Scientist: The target is a DUF3299 domain-containing protein from Cytophagia, with this sequence: MKKILIILMFITATGFVQAQNPDEKDGVKMRGIQVWRTLADVKYEIQKDEYGDLYVPVFGEKIEDLRDQVVEVEGYIIPSDYTFVYDYLILSLLPISECFFCGSGGPETVMEVHLKEGEKYKYNTKRLKFRGKLKLNADNPDKLMYQLVDGEFLGLSDDSY

The starting minibinder is: MSKESRKELEELFKAVIEVIEKIGSKESEEAVEEFKEIVKSFKNGLYAKYLLIKLEFFMFLKQ

Colleague: All structures and binding effects here are computer predictions, not laboratory measurements.

Scientist: What happens with Y47F in the binder's loop and Y50R in helix 3?

Colleague: Predicted binding is weaker, so the starting sequence remains the working design. Both tyrosines originally lie against target P107, and Y50 also touches G106 and V110 and hydrogen-bonds to the G105 backbone. Arginine may suit that largely nonpolar patch poorly, but the mutant has no reliable pose to check.

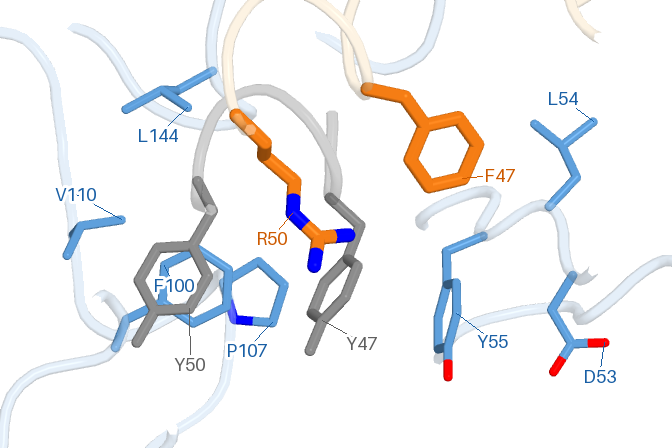
Y47F and Y50R near target P107 and V110, with old side chains gray, new ones orange and target residues blue. These views use one predicted model apiece and draw its polar contacts as dashes; the text follows the consensus of the predictions, so the two can differ.

Scientist: And G45W in the loop with F58W in helix 3?

Colleague: That pair is predicted to weaken binding. Beforehand, G45 only grazes target P141, and F58 rests on target F101. Tryptophan adds bulk at both sites and removes glycine's flexibility, but the mutant's placement is too uncertain to show what matters.

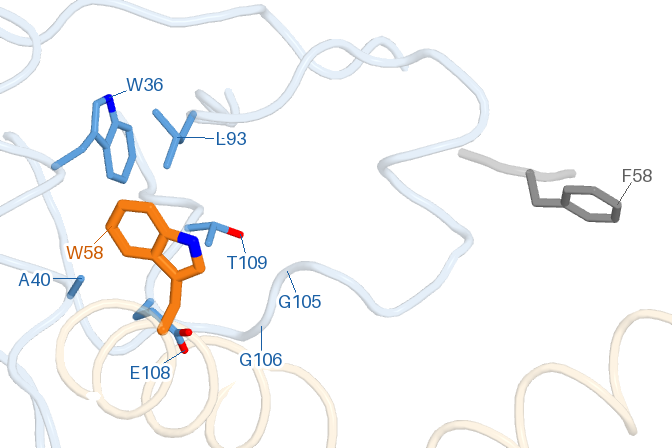
F58W overlaid on the earlier pose, near target W36, L93 and E108.

Scientist: How about S2F in helix 1 and K43I in the loop?

Colleague: Binding is predicted to weaken. S2 hardly reaches target G52, while K43 lies against target L54 and forms a salt bridge with D49. Isoleucine cannot make that charge pair, a possible cost, though no dependable pose emerges.

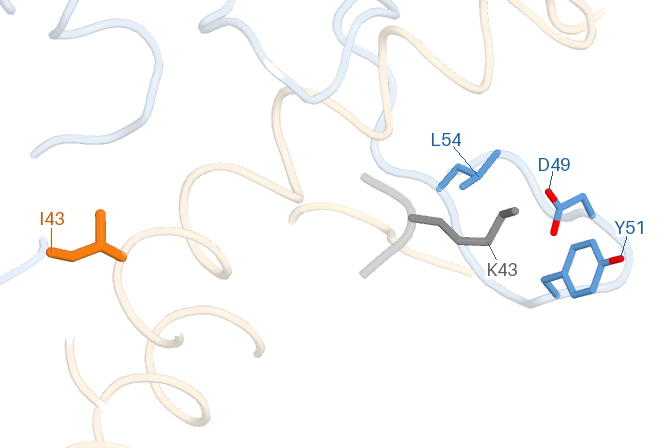
K43I overlaid on the earlier pose, beside target D49, Y51 and L54.

Scientist: What do G24V in helix 1 and K54A in helix 3 do?

Colleague: Predicted binding is much stronger, and this becomes the working design. Position 24 makes no consistent target contact either way. K54 lies on target F100 and hydrogen-bonds to its backbone, whereas alanine sits against F101. The binder shifts: its S5 meets target Y44 and I46, and its R6 bonds to the A40 backbone, while a few contacts, including binder F57 with target F100, disappear. A small nonpolar residue may let the helix settle better against the phenylalanines, but V24 could also contribute.

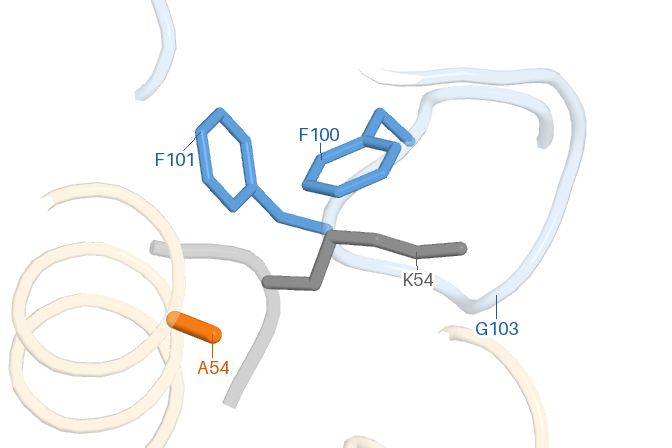
K54A beside target F100, F101 and G103.

Scientist: Suppose the lysine returns, A54K, along with L46Y in the loop?

Colleague: This is predicted to weaken binding greatly. Binder residue 46 trades target L54 for V56, P57 and A138, keeping D139. K54 regains its contacts with target F100, but binder I17 loses F100 and binder E10 loses target G105. Lysine may be keeping helix 1 away, although the tyrosine's effect cannot be separated out.

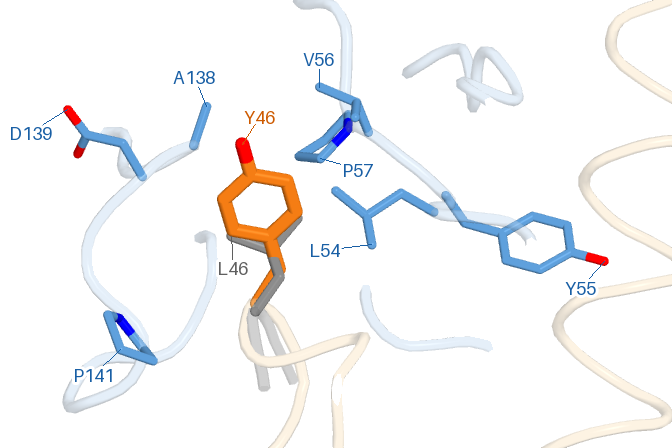
L46Y among target L54, V56, P57, A138 and D139.

Scientist: What about K14R in helix 1 and L55V in helix 3?

Colleague: They are predicted to strengthen binding, and both join the working design. Arginine touches target G103 as lysine does, and position 55 has no lasting target contact with either side chain. Binder E56 gains target Y82, while binder F60 loses target D81. Arginine offers more hydrogen-bond donors to an exposed backbone, but these contacts don't clearly explain the gain.

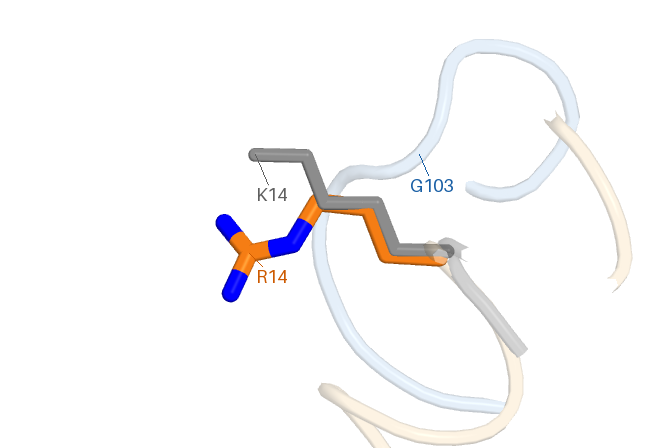
K14R next to target G103.

Scientist: And L46W with A48Y, at the start of helix 3?

Colleague: Predicted binding is weaker. L46 touches target P57, A138 and D139. Tryptophan drops D139, adds Y44, Y55, P107 and M145, and bonds to the Y55 backbone, while binder Y48 presses on P141, which alanine only brushes. However, binder Y47 loses its hold on target Y55, and binder L9 leaves target P107. The new rings may gain their contacts by displacing useful neighbors.

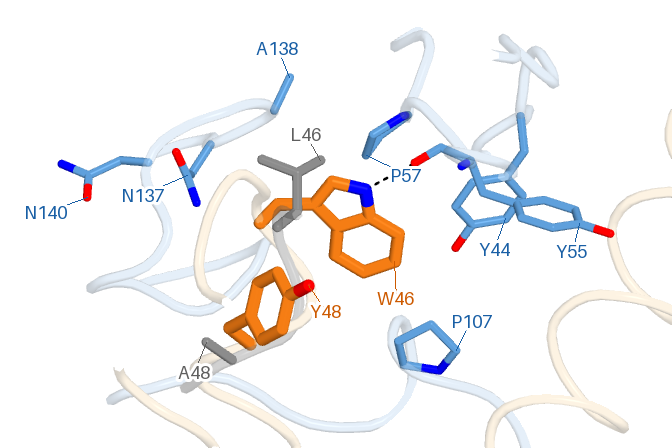
L46W and A48Y with target Y44, Y55, P57, P107 and A138.

Scientist: What does F13Y do in helix 1?

Colleague: This swap is predicted to strengthen binding and enters the working design. The ring stays against target F100 and P107. The differences lie in the binder's loop: Y47 exchanges its hydrogen bond to the target Y55 backbone for bonds to the A138 and D139 backbones, and meets P57. Binder K43 loses a salt bridge to target D142, and binder L46 leaves D139. The added hydroxyl has no evident partner on the target, so its benefit may be indirect.

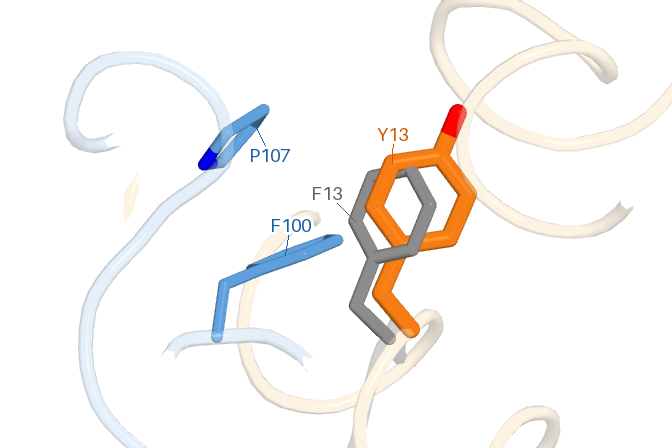
F13Y against target F100 and P107.

Scientist: How do A48V and F58Y fare in helix 3?

Colleague: Predicted binding is far weaker. Valine turns a glancing contact with target P141 into packing and a backbone hydrogen bond, while residue 58 loses its faint contact with target F101. The binder moves, with its R6 leaving the target A40 backbone for D49 and Y51, and its S5 leaving target Y44. That relocation of helix 1 may outweigh the local gain.

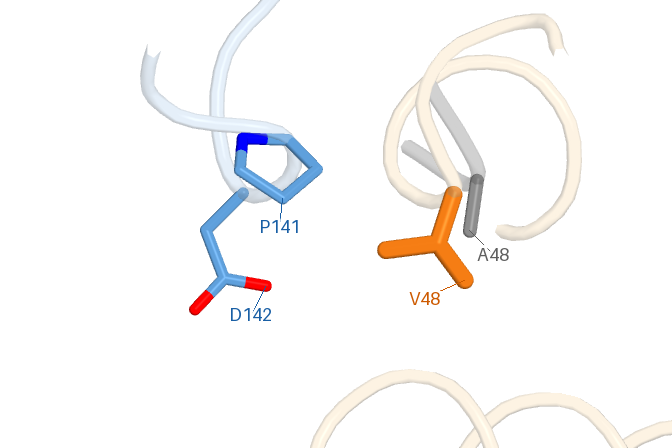
A48V beside target P141 and D142.

Scientist: And G45D by itself?

Colleague: It is predicted to weaken binding sharply. Glycine skims target D53, L54 and Y55, and aspartate skims L54 and P141. Helix 1 loses more: binder S2 leaves target K43, S5 leaves Y44, and E8 loses its hydrogen bond to Y55. Since the tryptophan mutant also fares worse, the loop may need glycine's small size or backbone freedom.

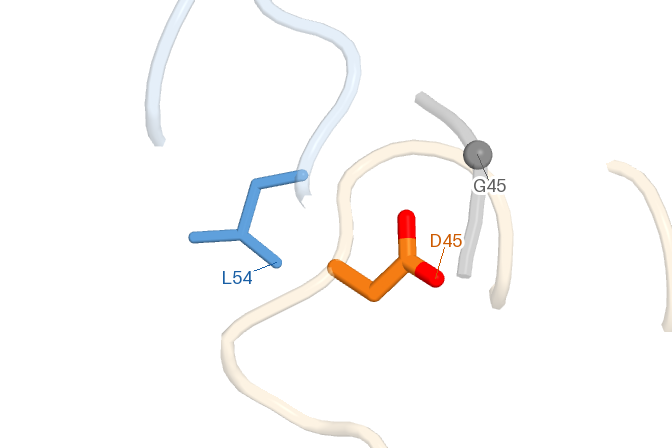
G45D near target L54, with the earlier binder overlaid on the new pose.

Scientist: What about K43R and L46V, both in the loop?

Colleague: Predicted binding falls steeply. Arginine keeps lysine's contact with target Y51. L46 has no persistent target contact at this stage, while valine reaches Y44, P57 and M145. Binder S5 loses target Y44, but that seems too little to explain the drop.

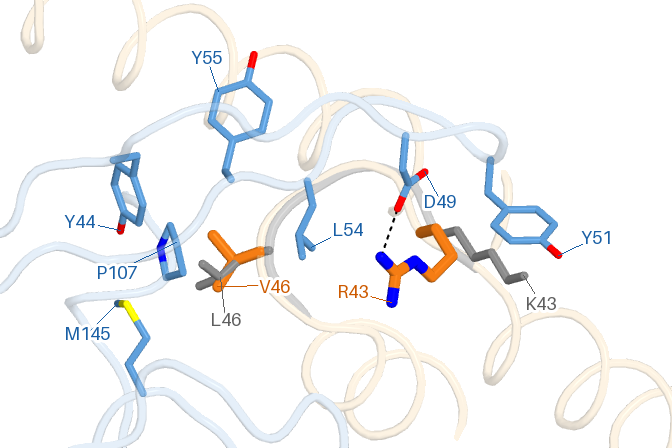
K43R and L46V with target Y44, Y51, P57's neighbor Y55, and M145.

Scientist: Is L46V different without the arginine?

Colleague: Alone, it is still predicted to weaken binding greatly. Neither leucine nor valine holds a regular target contact here, yet neighboring Y47 loses its bond to the target D139 backbone. Leucine may shape the loop in a way that positions Y47, which would also fit the poorer mutants carrying tyrosine or tryptophan at 46.

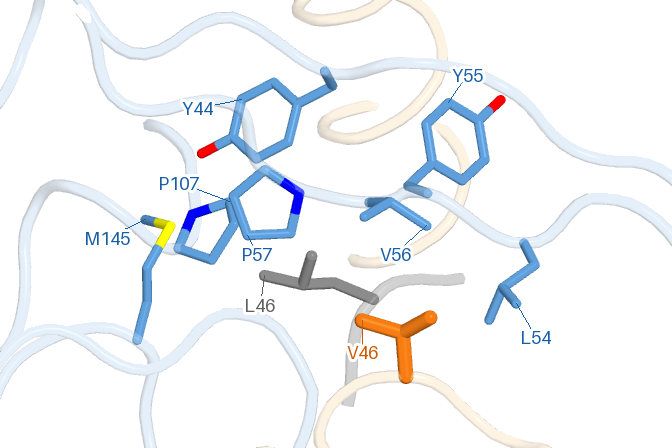
L46V near target Y44, Y55, P57 and M145.

Scientist: What comes of N44T in the loop and K49H in helix 3?

Colleague: Predicted binding is much weaker, with no trustworthy pose. N44 scarcely meets target D53, but K49 lies along target E112, D142, K143 and L144 and shares a backbone hydrogen bond with P141. Shorter and mostly neutral, histidine probably suits that acidic neighborhood less well, though threonine could also disturb the loop.

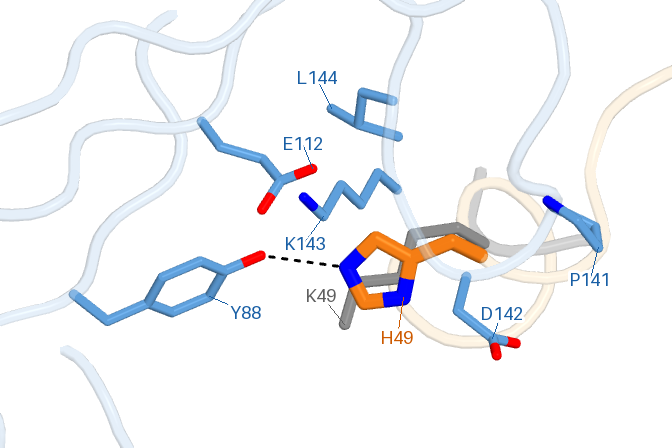
K49H among target E112, P141, D142, K143 and L144.

Scientist: And R6I in helix 1 with F57W in helix 3?

Colleague: They are predicted to weaken binding severely, leaving the placement uncertain. R6 bonds to the target A40 and V42 backbones, rests on Y44 and forms a salt bridge with E108. Isoleucine's side chain cannot supply those polar links. F57 nestles among target I78, P79, I96, F101 and C102, where tryptophan may be too large. Either swap could be responsible.

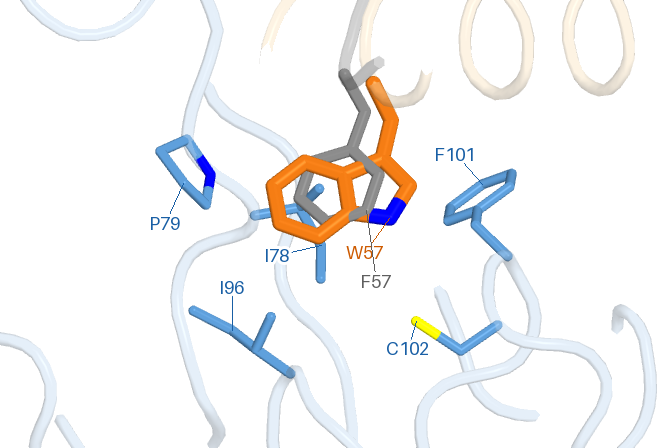
F57W among target I78, P79, I96, F101 and C102.

Scientist: What about R6D with E8Q, both in helix 1?

Colleague: Predicted binding is far weaker, and the pose is unresolved. Aspartate removes arginine's hydrogen-bond donors and could repel target E108. Binder E8 touches and hydrogen-bonds to target Y55, which glutamine might still do. Both mutants lacking R6 point toward its importance, though neither isolates it.

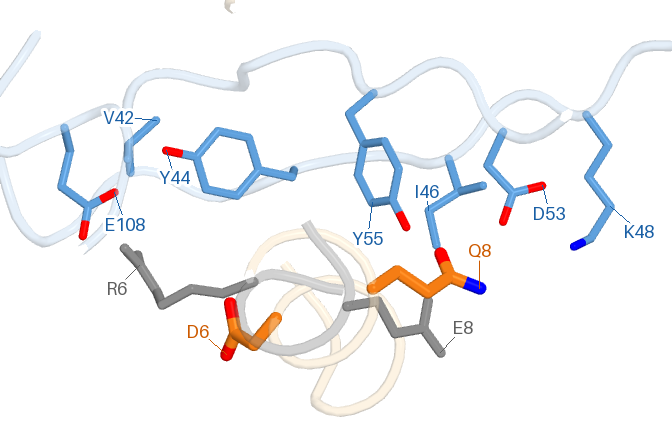
R6D and E8Q overlaid on the earlier pose, near target V42, Y44, Y55 and E108.

Scientist: And I53V in helix 3?

Colleague: Predicted binding is essentially unchanged, so the working design keeps isoleucine. Valine retains target I90 and F101 but loses L144, suggesting that this hydrophobic site tolerates one less carbon.

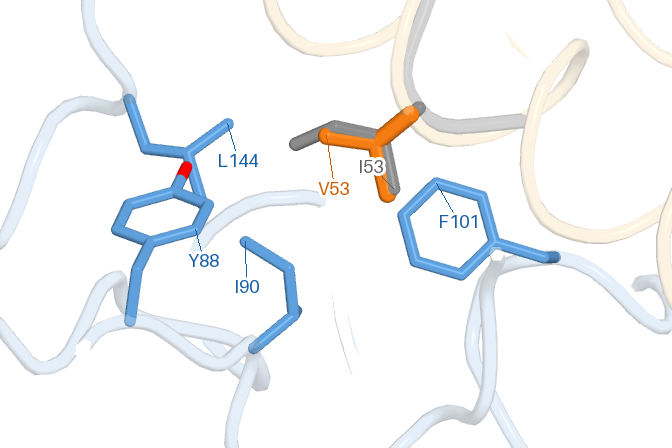
I53V beside target I90, F101 and L144.

Scientist: Which design is best overall?

Colleague: The one carrying F13Y, K14R, G24V, K54A and L55V, with a confidently modelled interface and much stronger predicted binding than the start: MSKESRKELEELYRAVIEVIEKIVSKESEEAVEEFKEIVKSFKNGLYAKYLLIAVEFFMFLKQ

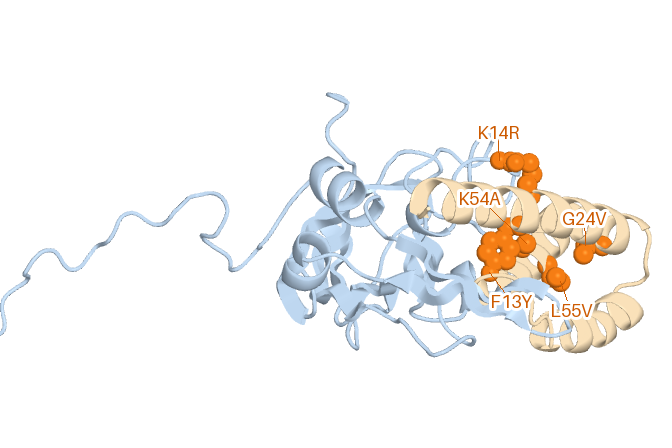
The final complex, with the target pale blue, the binder pale orange and the changed side chains as orange spheres.

Scientist: So what does this target want from a binder?

Colleague: The predictions favor a nonpolar face on helix 3: Y50 against target F100, P107 and V110, isoleucine or valine at 53 against I90 and F101, a small A54 beside F101, and F57 and F60 around P79. K49 adds a long, positive side chain near target E112 and D142.

On helix 1, they favor R6 for target E108 and the A40 and V42 backbones, E8 for Y55, Y13 for F100 and P107, and R14 for the G103 backbone. In the loop, G45 and L46 appear to support Y47's bonds to the target A138 and D139 backbones.

The predictions argue against replacing G45 or L46. Less certainly, since those swaps come in pairs, they disfavor losing the positive charges at 6 and 49, restoring lysine at 54, or enlarging 48, 57 and 58. Extra contacts at one residue are a poor guide when its neighbors lose theirs.